Researcher: An arginine on a loop of the target, a DUF4286 domain-containing protein from Nocardia, meets both an aromatic ring and an acidic side chain of the starting nanobody.

The target sequence is: MQMMVFSTPREGMDDEYNTWYNEVHIPELLQIDGLKSCSRYRAAEMEGQGATHRYLAVYEIDGDPEAVFKQMRENSVSGRSTLSPALDPRATQVTFWEPIQ

The starting nanobody is: EVQLVESGGGLVKPGGSLRLSCAASGFIFFYFDMAWFRQAPGKEREFVSAISKNGKTYYADSVKGRFTISRDNAKNSLYLQMNSLRAEDTAVYYCAAKGANDDDSYEESDIDYWGQGTLVTVSS

Predicted starting complex, target first:
């Protein structure tokens, strides 16, 4: 099971976004039981094939994805984690993917 | 798809109370500032109340002390407790979501998502 997060930060804030994401956000999220690892990718343009979002984070989930998402929400509400001002919620999509055999 | 679905509207006597609810889906609820707007017949839609993703609350002067906004991030829900209702509170009430940064501005143009509304009628 993978959690794939597609995102585009607020205009002009890519450096702040990536610094926060790598140095704060990933370490906080990986403390959650069931989130094993994260790999991050930047959209590449190939022959005019542009992605809808500029960044992708792929998290490996071992366990129940609903429990992982619940813990993410609880951490945010409690203030245990906080979002960067560079994050744009309108351009952030969290999706969950099951393997196909 | 983003959905905001209001409920809890109805007919109530002056001085009465109602509790509005808004069920949200299709976006990361706890990432958004949430608000209530209302539109009386023949008038422009106006700001009523807001609650930020950090829990800070804002009220229009006309409702301050009578209305209480709250949110339940576990249930993806926004609430408006309306007490001491008056005839001038009669309107369609809209749930609204704002993904922009922490300015105190809740202009209609700042709103990213709207619900379809629930009717509140305050009448004898």
């Amino acid at each position: 099971m993978q959690m794939m997060v597609f995102s585009t930060p607020r205009e002009g804030m890519d450096d702040e976004y990536n610094t926060w994401y790598n140095e704060v956000h990933i370490p906080e999220l990986l403390q959650i039981d069931g989130l094993k690892s994260c790999s991050r990718y930047r959209a590449a343009e190939m022959e005019g094939q542009g992605a809808t979002h500029r960044y992708l984070a792929v998290y490996e989930i071992d366990g129940d994805p609903e429990a992982v998402f619940k813990q993410m929400r609880e951490n945010s509400v409690s203030g245990r984690s906080t979002l960067s001002p560079a994050l744009d919620p309108r351009a952030t999509q969290v999706t969950f993917w099951e393997p196909i055999q | 798809e983003v959905q905001l679905v209001e409920s809890g509207g109805g007919l109530v006597k002056p001085g009465g109370s109602l509790r509005l609810s808004c069920a949200a889906s299709g976006f990361i609820f706890f990432y958004f500032d949430m608000a209530w707007f209302r539109q009386a017949p023949g008038k422009e839609r106006e700001f009523v109340s807001a609650i930020s993703k950090n829990g800070k609350t804002y009220y229009a002067d006309s409702v301050k002390g009578r209305f209480t906004i709250s949110r339940d991030n576990a249930k993806n829900s926004l609430y408006l407790q309306m007490n001491s209702l008056r005839a001038e509170d009669t309107a369609v009430y809209y749930c609204a979501a704002k993904g922009a940064n922490d300015d105190d501005s809740y202009e209609e143009s700042d709103i990213d998502y709207w619900g379809q509304g629930t009717l509140v009628t305050v009448s004898s």

Numbering is sequential along each chain, with no antibody scheme. How do they meet?

Modeller: Every structure and binding outcome here comes from computation, not measurement. That arginine is target Arg90, which forms a salt bridge with binder Asp112 in CDR3. Binder Asn101 and the Gly99 backbone hydrogen-bond to target Arg10.

In the binder's CDR1, Ile28 rests on target strand residues Thr92 and Val94, and Phe30 on helix residues Phe69, Arg73 and Ser76. Binder Tyr31 covers target loop residues Leu83, Leu87 and Pro89, while binder Phe32 meets Pro89 and Arg90. Framework Asn73 touches target Arg73. This design is the template until a variant outranks it.

Researcher: What do F30D, F32V and D112G do? They replace the rings on the target's helix and Pro89 loop, and the partner of Arg90.

Modeller: Predicted affinity is lower. The pose shifts: binder Asp30 pairs with target Arg73, Val32 keeps the loop contacts, and Gly112 has no steady partner. The new salt bridge apparently cannot repay the combined losses.

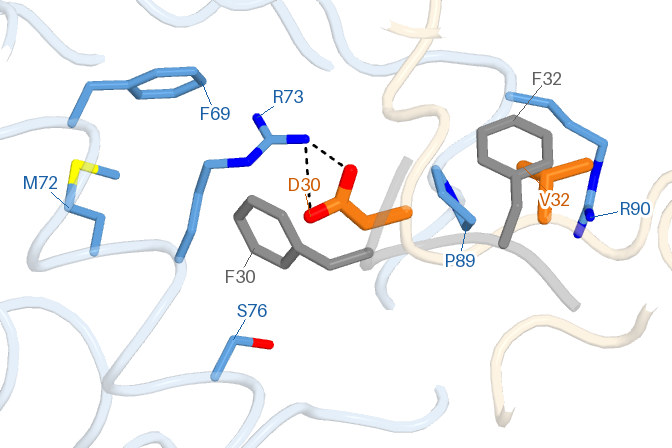
F30D and F32V near target Phe69, Arg73, Pro89 and Arg90, with old side chains gray, new ones orange and target residues blue. Throughout, dashed lines are the polar contacts of just the one model drawn; the discussion ignores those that don't recur across predictions.

Researcher: And N101E with D112W, changing the partners of target Arg10 and Arg90?

Modeller: The calculation strongly disfavors them, and no reliable pose emerges. Tryptophan cannot form a salt bridge, a plausible cause, though binder Glu101 may contribute.

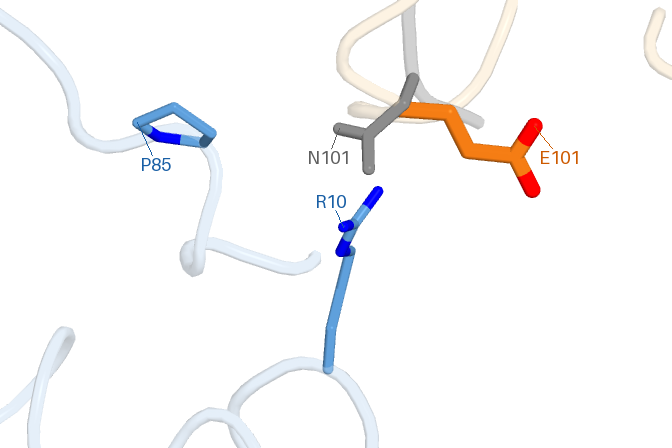
N101E beside target Arg10 and Pro85.

Researcher: G99S and D112G alter the glycine bonded to target Arg10 and the aspartate on Arg90. What follows?

Modeller: A much weaker binder is expected, with no dependable placement. Losing the charge pair probably matters, but the serine's effect cannot be separated.

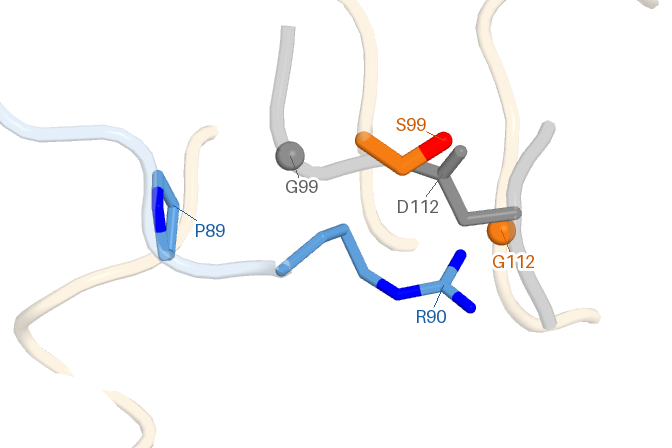
G99S and D112G with target Pro89 and Arg90.

Researcher: How about I28F, N101D and D112E, at the contacts with the target's strand, Arg10 and Arg90 respectively?

Modeller: The predicted effect is strongly negative, and the geometry is uncertain. Keeping an acid at binder position 112 is not enough here. Its extra length, the bulkier ring or the added charge could each be responsible.

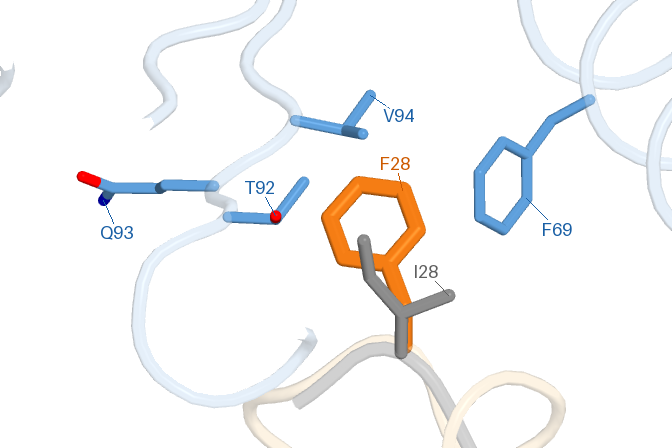
I28F overlaid near target Phe69, Thr92, Gln93 and Val94.

Researcher: Take F30W, Y31R and G99D. The old residues meet the target's helix, its Leu83, Leu87 and Pro89 patch, and Arg10.

Modeller: Together they are predicted to be very harmful. Without a trustworthy pose I can only infer why: arginine puts a charge against nonpolar residues, and the other two may crowd the interface.

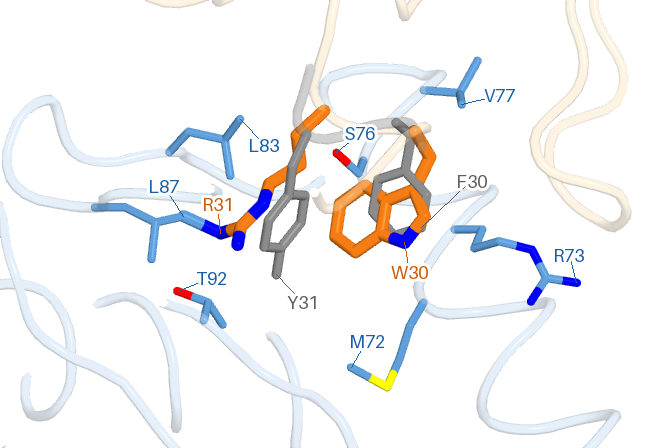
F30W and Y31R among target Arg73, Ser76, Leu83 and Leu87.

Researcher: What of N54R and N101T? Binder Asn54, in CDR2, has no lasting contact, while Asn101 hydrogen-bonds to target Arg10.

Modeller: Predicted affinity is higher, and this variant becomes the template. Binder Arg54 grazes target Ser76 through Gly79, and Thr101 only brushes Arg10. Such light contacts do not explain the gain.

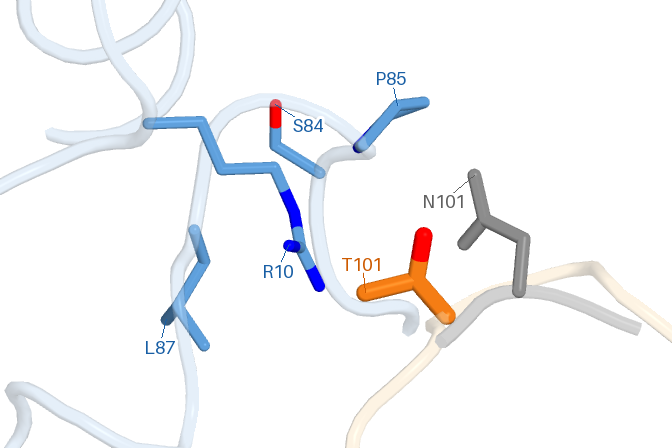
N101T overlaid near target Arg10, Ser84, Pro85 and Leu87.

Researcher: Now F30D and K53W. Binder Phe30 lies along the target helix, here including Met72, and Lys53 just reaches target Val77.

Modeller: This pair is heavily disfavored by the calculation, which finds no convincing arrangement. A small, charged aspartate probably cannot replace the ring's broad packing, although the tryptophan may also cost something.

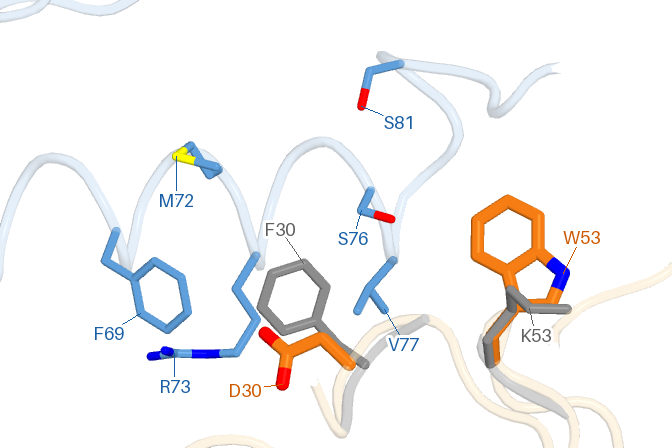
F30D and K53W overlaid near target Phe69, Arg73, Ser76 and Val77.

Researcher: What about Y31L, Y58F and G99A? Binder Tyr31 covers target Leu83, Leu87 and Pro89, Tyr58 has no steady partner, and Gly99 now skims target Arg10 and Pro89.

Modeller: This is expected to be a stronger binder, so all three join the template. Binder Leu31 retains only target Pro89, Phe58 stays out of contact, and Ala99 sits against target Pro89 and Arg90. The added methyl may fill a small gap, but no mutation is isolated.

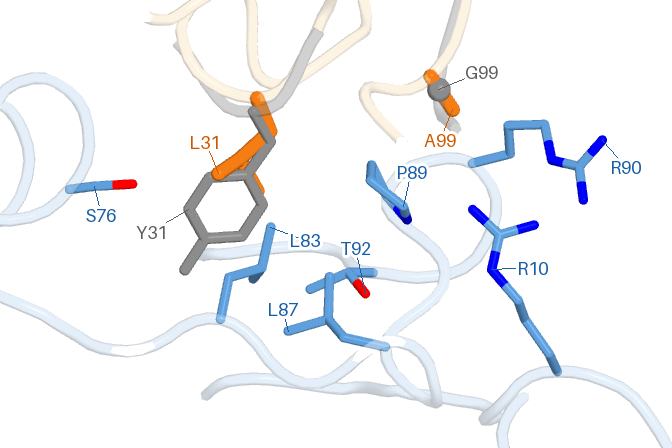
Y31L and G99A with target Leu83, Leu87, Pro89 and Arg90.

Researcher: And R54I, D112G and Y113A? Binder Arg54 grazes the end of the target helix, Asp112 pairs with target Arg90, and Tyr113 lightly touches that arginine.

Modeller: Predicted affinity is far lower, with no settled pose. As in the earlier variants carrying D112G, the missing salt bridge is a likely contributor.

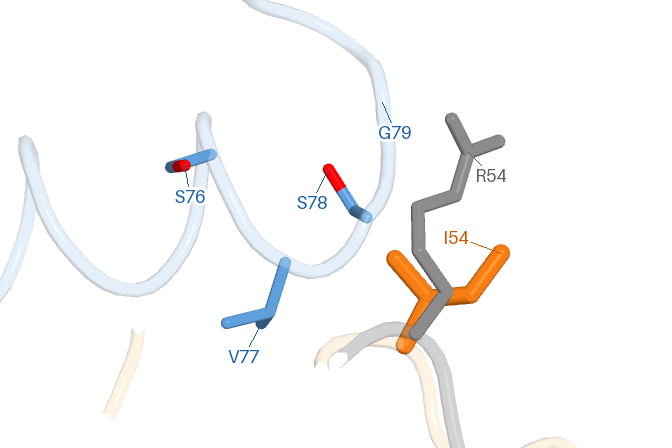
R54I overlaid near target Ser76, Val77, Ser78 and Gly79.

Researcher: How do K53Q and A100D fare? Binder Lys53 now hydrogen-bonds to target Ser76, and Ala100 makes no regular contact.

Modeller: They are predicted to be harmless, with no clear gain, so the template stays. Binder Gln53 skims target Ser76, Val77 and Leu83, while Asp100 just reaches Arg10. The lysine's hydrogen bond seems dispensable, unless the two effects cancel.

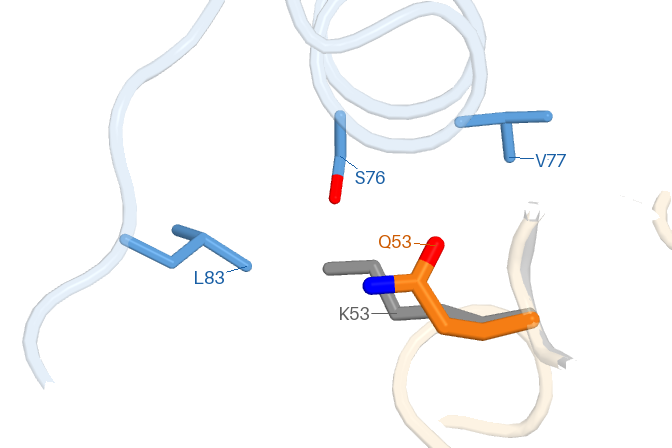
K53Q beside target Ser76, Val77 and Leu83.

Researcher: Consider F30Q, L31K and A99M. Binder Phe30 rests on the target helix, Leu31 on Pro89, and Ala99 on Pro89 and Arg90.

Modeller: The calculation sharply disfavors this variant and cannot place it reliably. Two nonpolar contacts become polar, and methionine may be too long for the alanine's space.

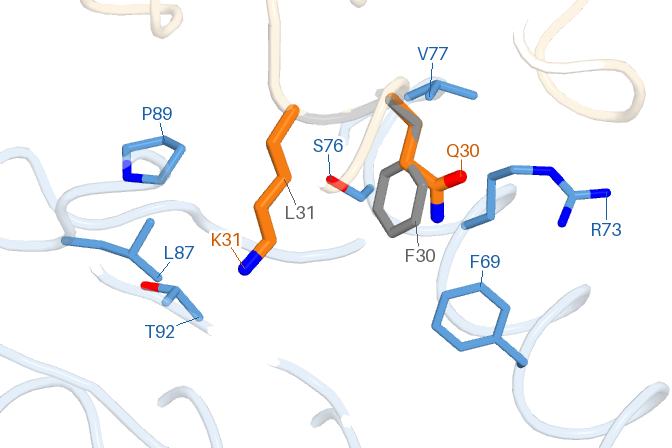
F30Q and L31K overlaid near target Phe69, Arg73, Val77 and Pro89.

Researcher: What happens with K53W and A99Y, where the template touches target Ser76 and the Pro89 and Arg90 pair?

Modeller: The predicted effect is large and negative. The binding mode is unresolved, but tyrosine may overfill a site that fits a methyl, and tryptophan adds bulk of its own.

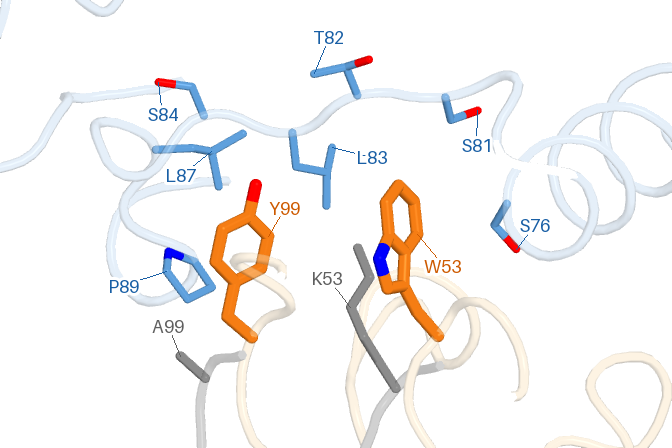
K53W and A99Y with target Ser76, Leu83, Leu87 and Pro89.

Researcher: Suppose K53W comes with L31Y, changing the partners of target Ser76 and Pro89?

Modeller: A weaker binder is expected. Binder Trp53 lies against target Ser76, Ser81 and Leu83, and Tyr31 meets only Pro89. Binder Arg54 gains a hydrogen bond to the target's Ser81 backbone, while Phe30 trades target Ser76 for Met72. Tryptophan can therefore fit, though the two larger rings may compete for room.

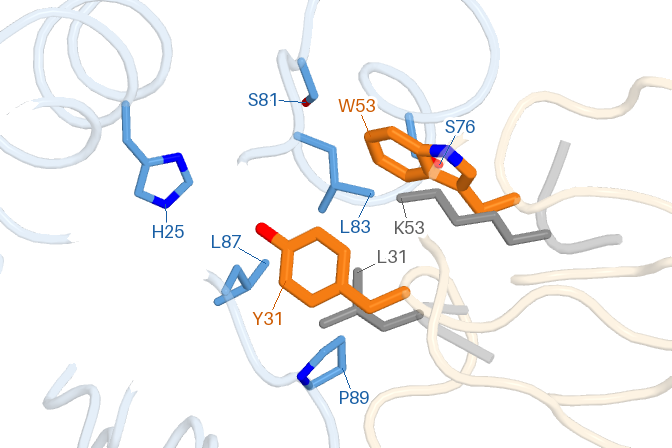
K53W and L31Y among target Ser76, Ser81, Leu83 and Pro89.

Researcher: And F30M with R54Y, replacing the ring on the target helix and the arginine grazing its end?

Modeller: They are predicted to be very harmful, leaving no credible pose. Methionine is hydrophobic but flexible, so the flat ring's shape may matter, although the tyrosine could share the blame.

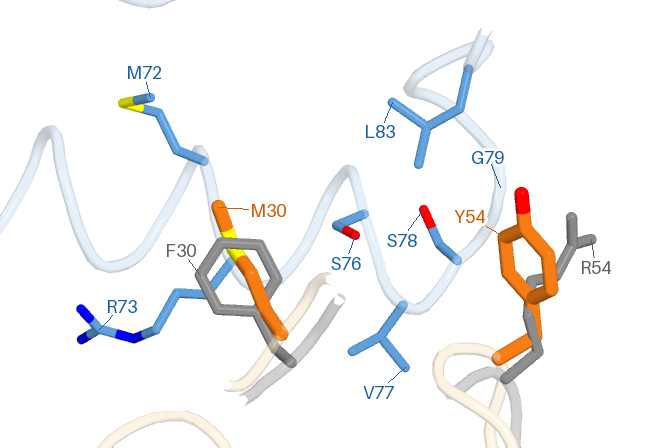
F30M and R54Y near target Arg73, Ser76, Val77 and Gly79.

Researcher: What about F30M, L31Q and D112R, at the contacts with the target's helix, Pro89 and Arg90?

Modeller: Predicted affinity is much lower, and the placement is unreliable. Binder Arg112 would probably repel target Arg90, on top of altered packing in CDR1.

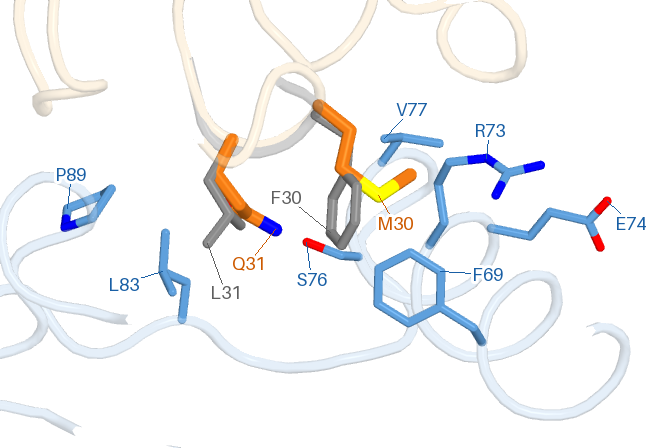
F30M and L31Q overlaid near target Phe69, Arg73, Val77 and Pro89.

Researcher: K53W and A99G replace the lysine bonded to target Ser76 and remove the methyl against Pro89 and Arg90. What is the result?

Modeller: This is expected to be a far weaker binder. It adopts a different pose, with binder Trp53 on target Glu66 and Phe69, and the Gly99 backbone bonded to target Arg73. Glycine suited the original pose in earlier templates, so the combination may be what displaces it.

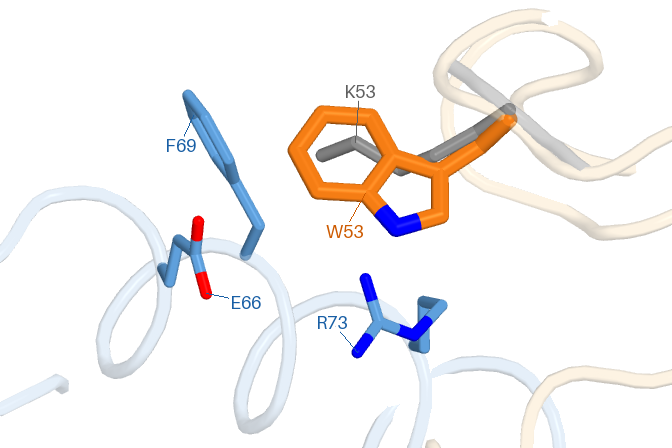
K53W overlaid near target Glu66, Phe69 and Arg73.

Researcher: How about K53Y and K56R? Binder Lys53 bonds to target Ser76, and Lys56 has no stable contact.

Modeller: The calculation favors the pair, and both enter the template. Binder Tyr53 rests on target Leu83, Arg56 remains free, and Ile28 loses target Val94. Tyrosine may cover the leucine without tryptophan's bulk, though a contribution from K56R cannot be excluded.

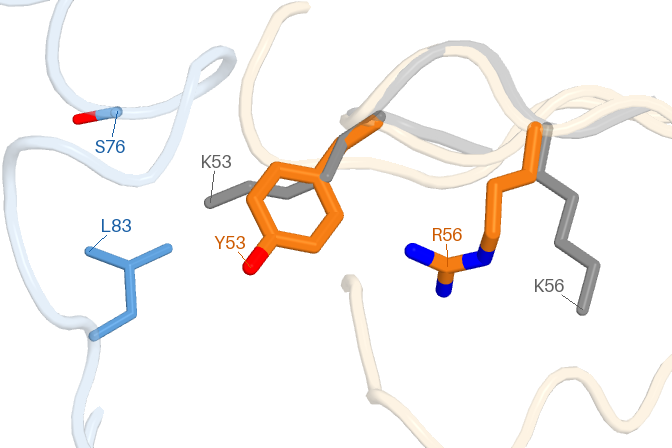
K53Y and K56R with target Ser76 and Leu83.

Researcher: And Y53D with Y113V, replacing the tyrosine on target Leu83 and the one brushing Arg90?

Modeller: The predicted effect is strongly negative, with no well-defined complex. Aspartate is probably a poor neighbor for leucine, and valine may give less support around the salt bridge.

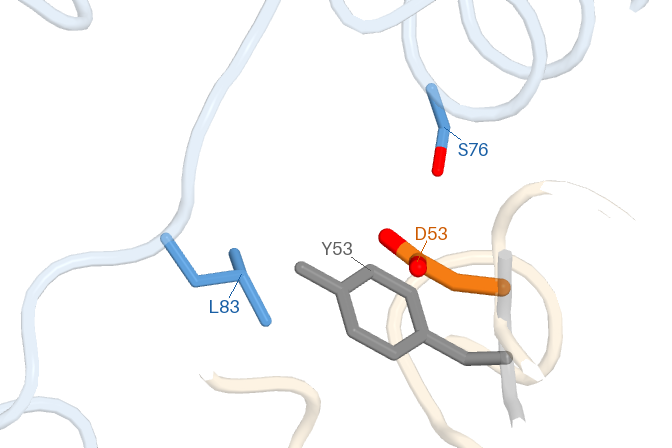
Y53D beside target Ser76 and Leu83.

Researcher: Which design ranks best overall?

Modeller: The template carrying Y31L, K53Y, N54R, K56R, Y58F, G99A and N101T. Its predicted affinity is far higher than the starting design's, and its interface is modelled with confidence.

Its sequence is: EVQLVESGGGLVKPGGSLRLSCAASGFIFFLFDMAWFRQAPGKEREFVSAISYRGRTFYADSVKGRFTISRDNAKNSLYLQMNSLRAEDTAVYYCAAKAATDDDSYEESDIDYWGQGTLVTVSS

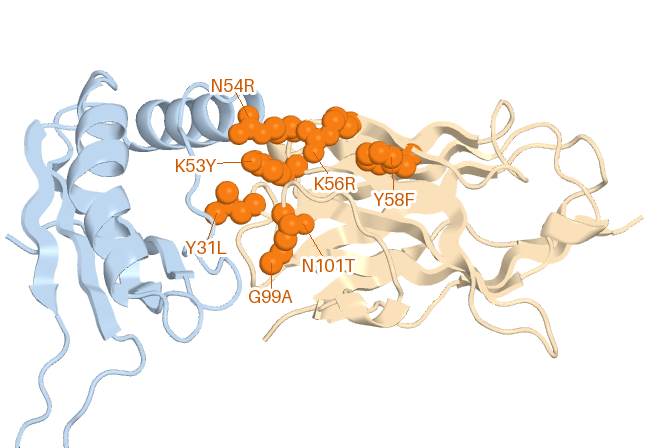
The whole final complex, with the target pale blue, the binder pale orange and side chains that differ from the start as orange spheres.

Researcher: What does this target want from a binder?

Modeller: The predictions favor binder Phe30 against target Phe69, Arg73, Ser76 and Val77, and binder Asp112 paired with target Arg90. Every variant replacing either is disfavored, though always with other mutations present.

Around target Pro89 they favor nonpolar packing from binder Leu31, Phe32 and a small Ala99. Binder Tyr53 covers target Leu83, while binder Ile28 and Asn73 keep their contacts with target Thr92 and Arg73.

Judging from these combined mutations, the changes to avoid in the binder are charged or strongly polar side chains at 30 and 31, anything larger than alanine at 99, tryptophan or aspartate at 53, and loss of the aspartate at 112.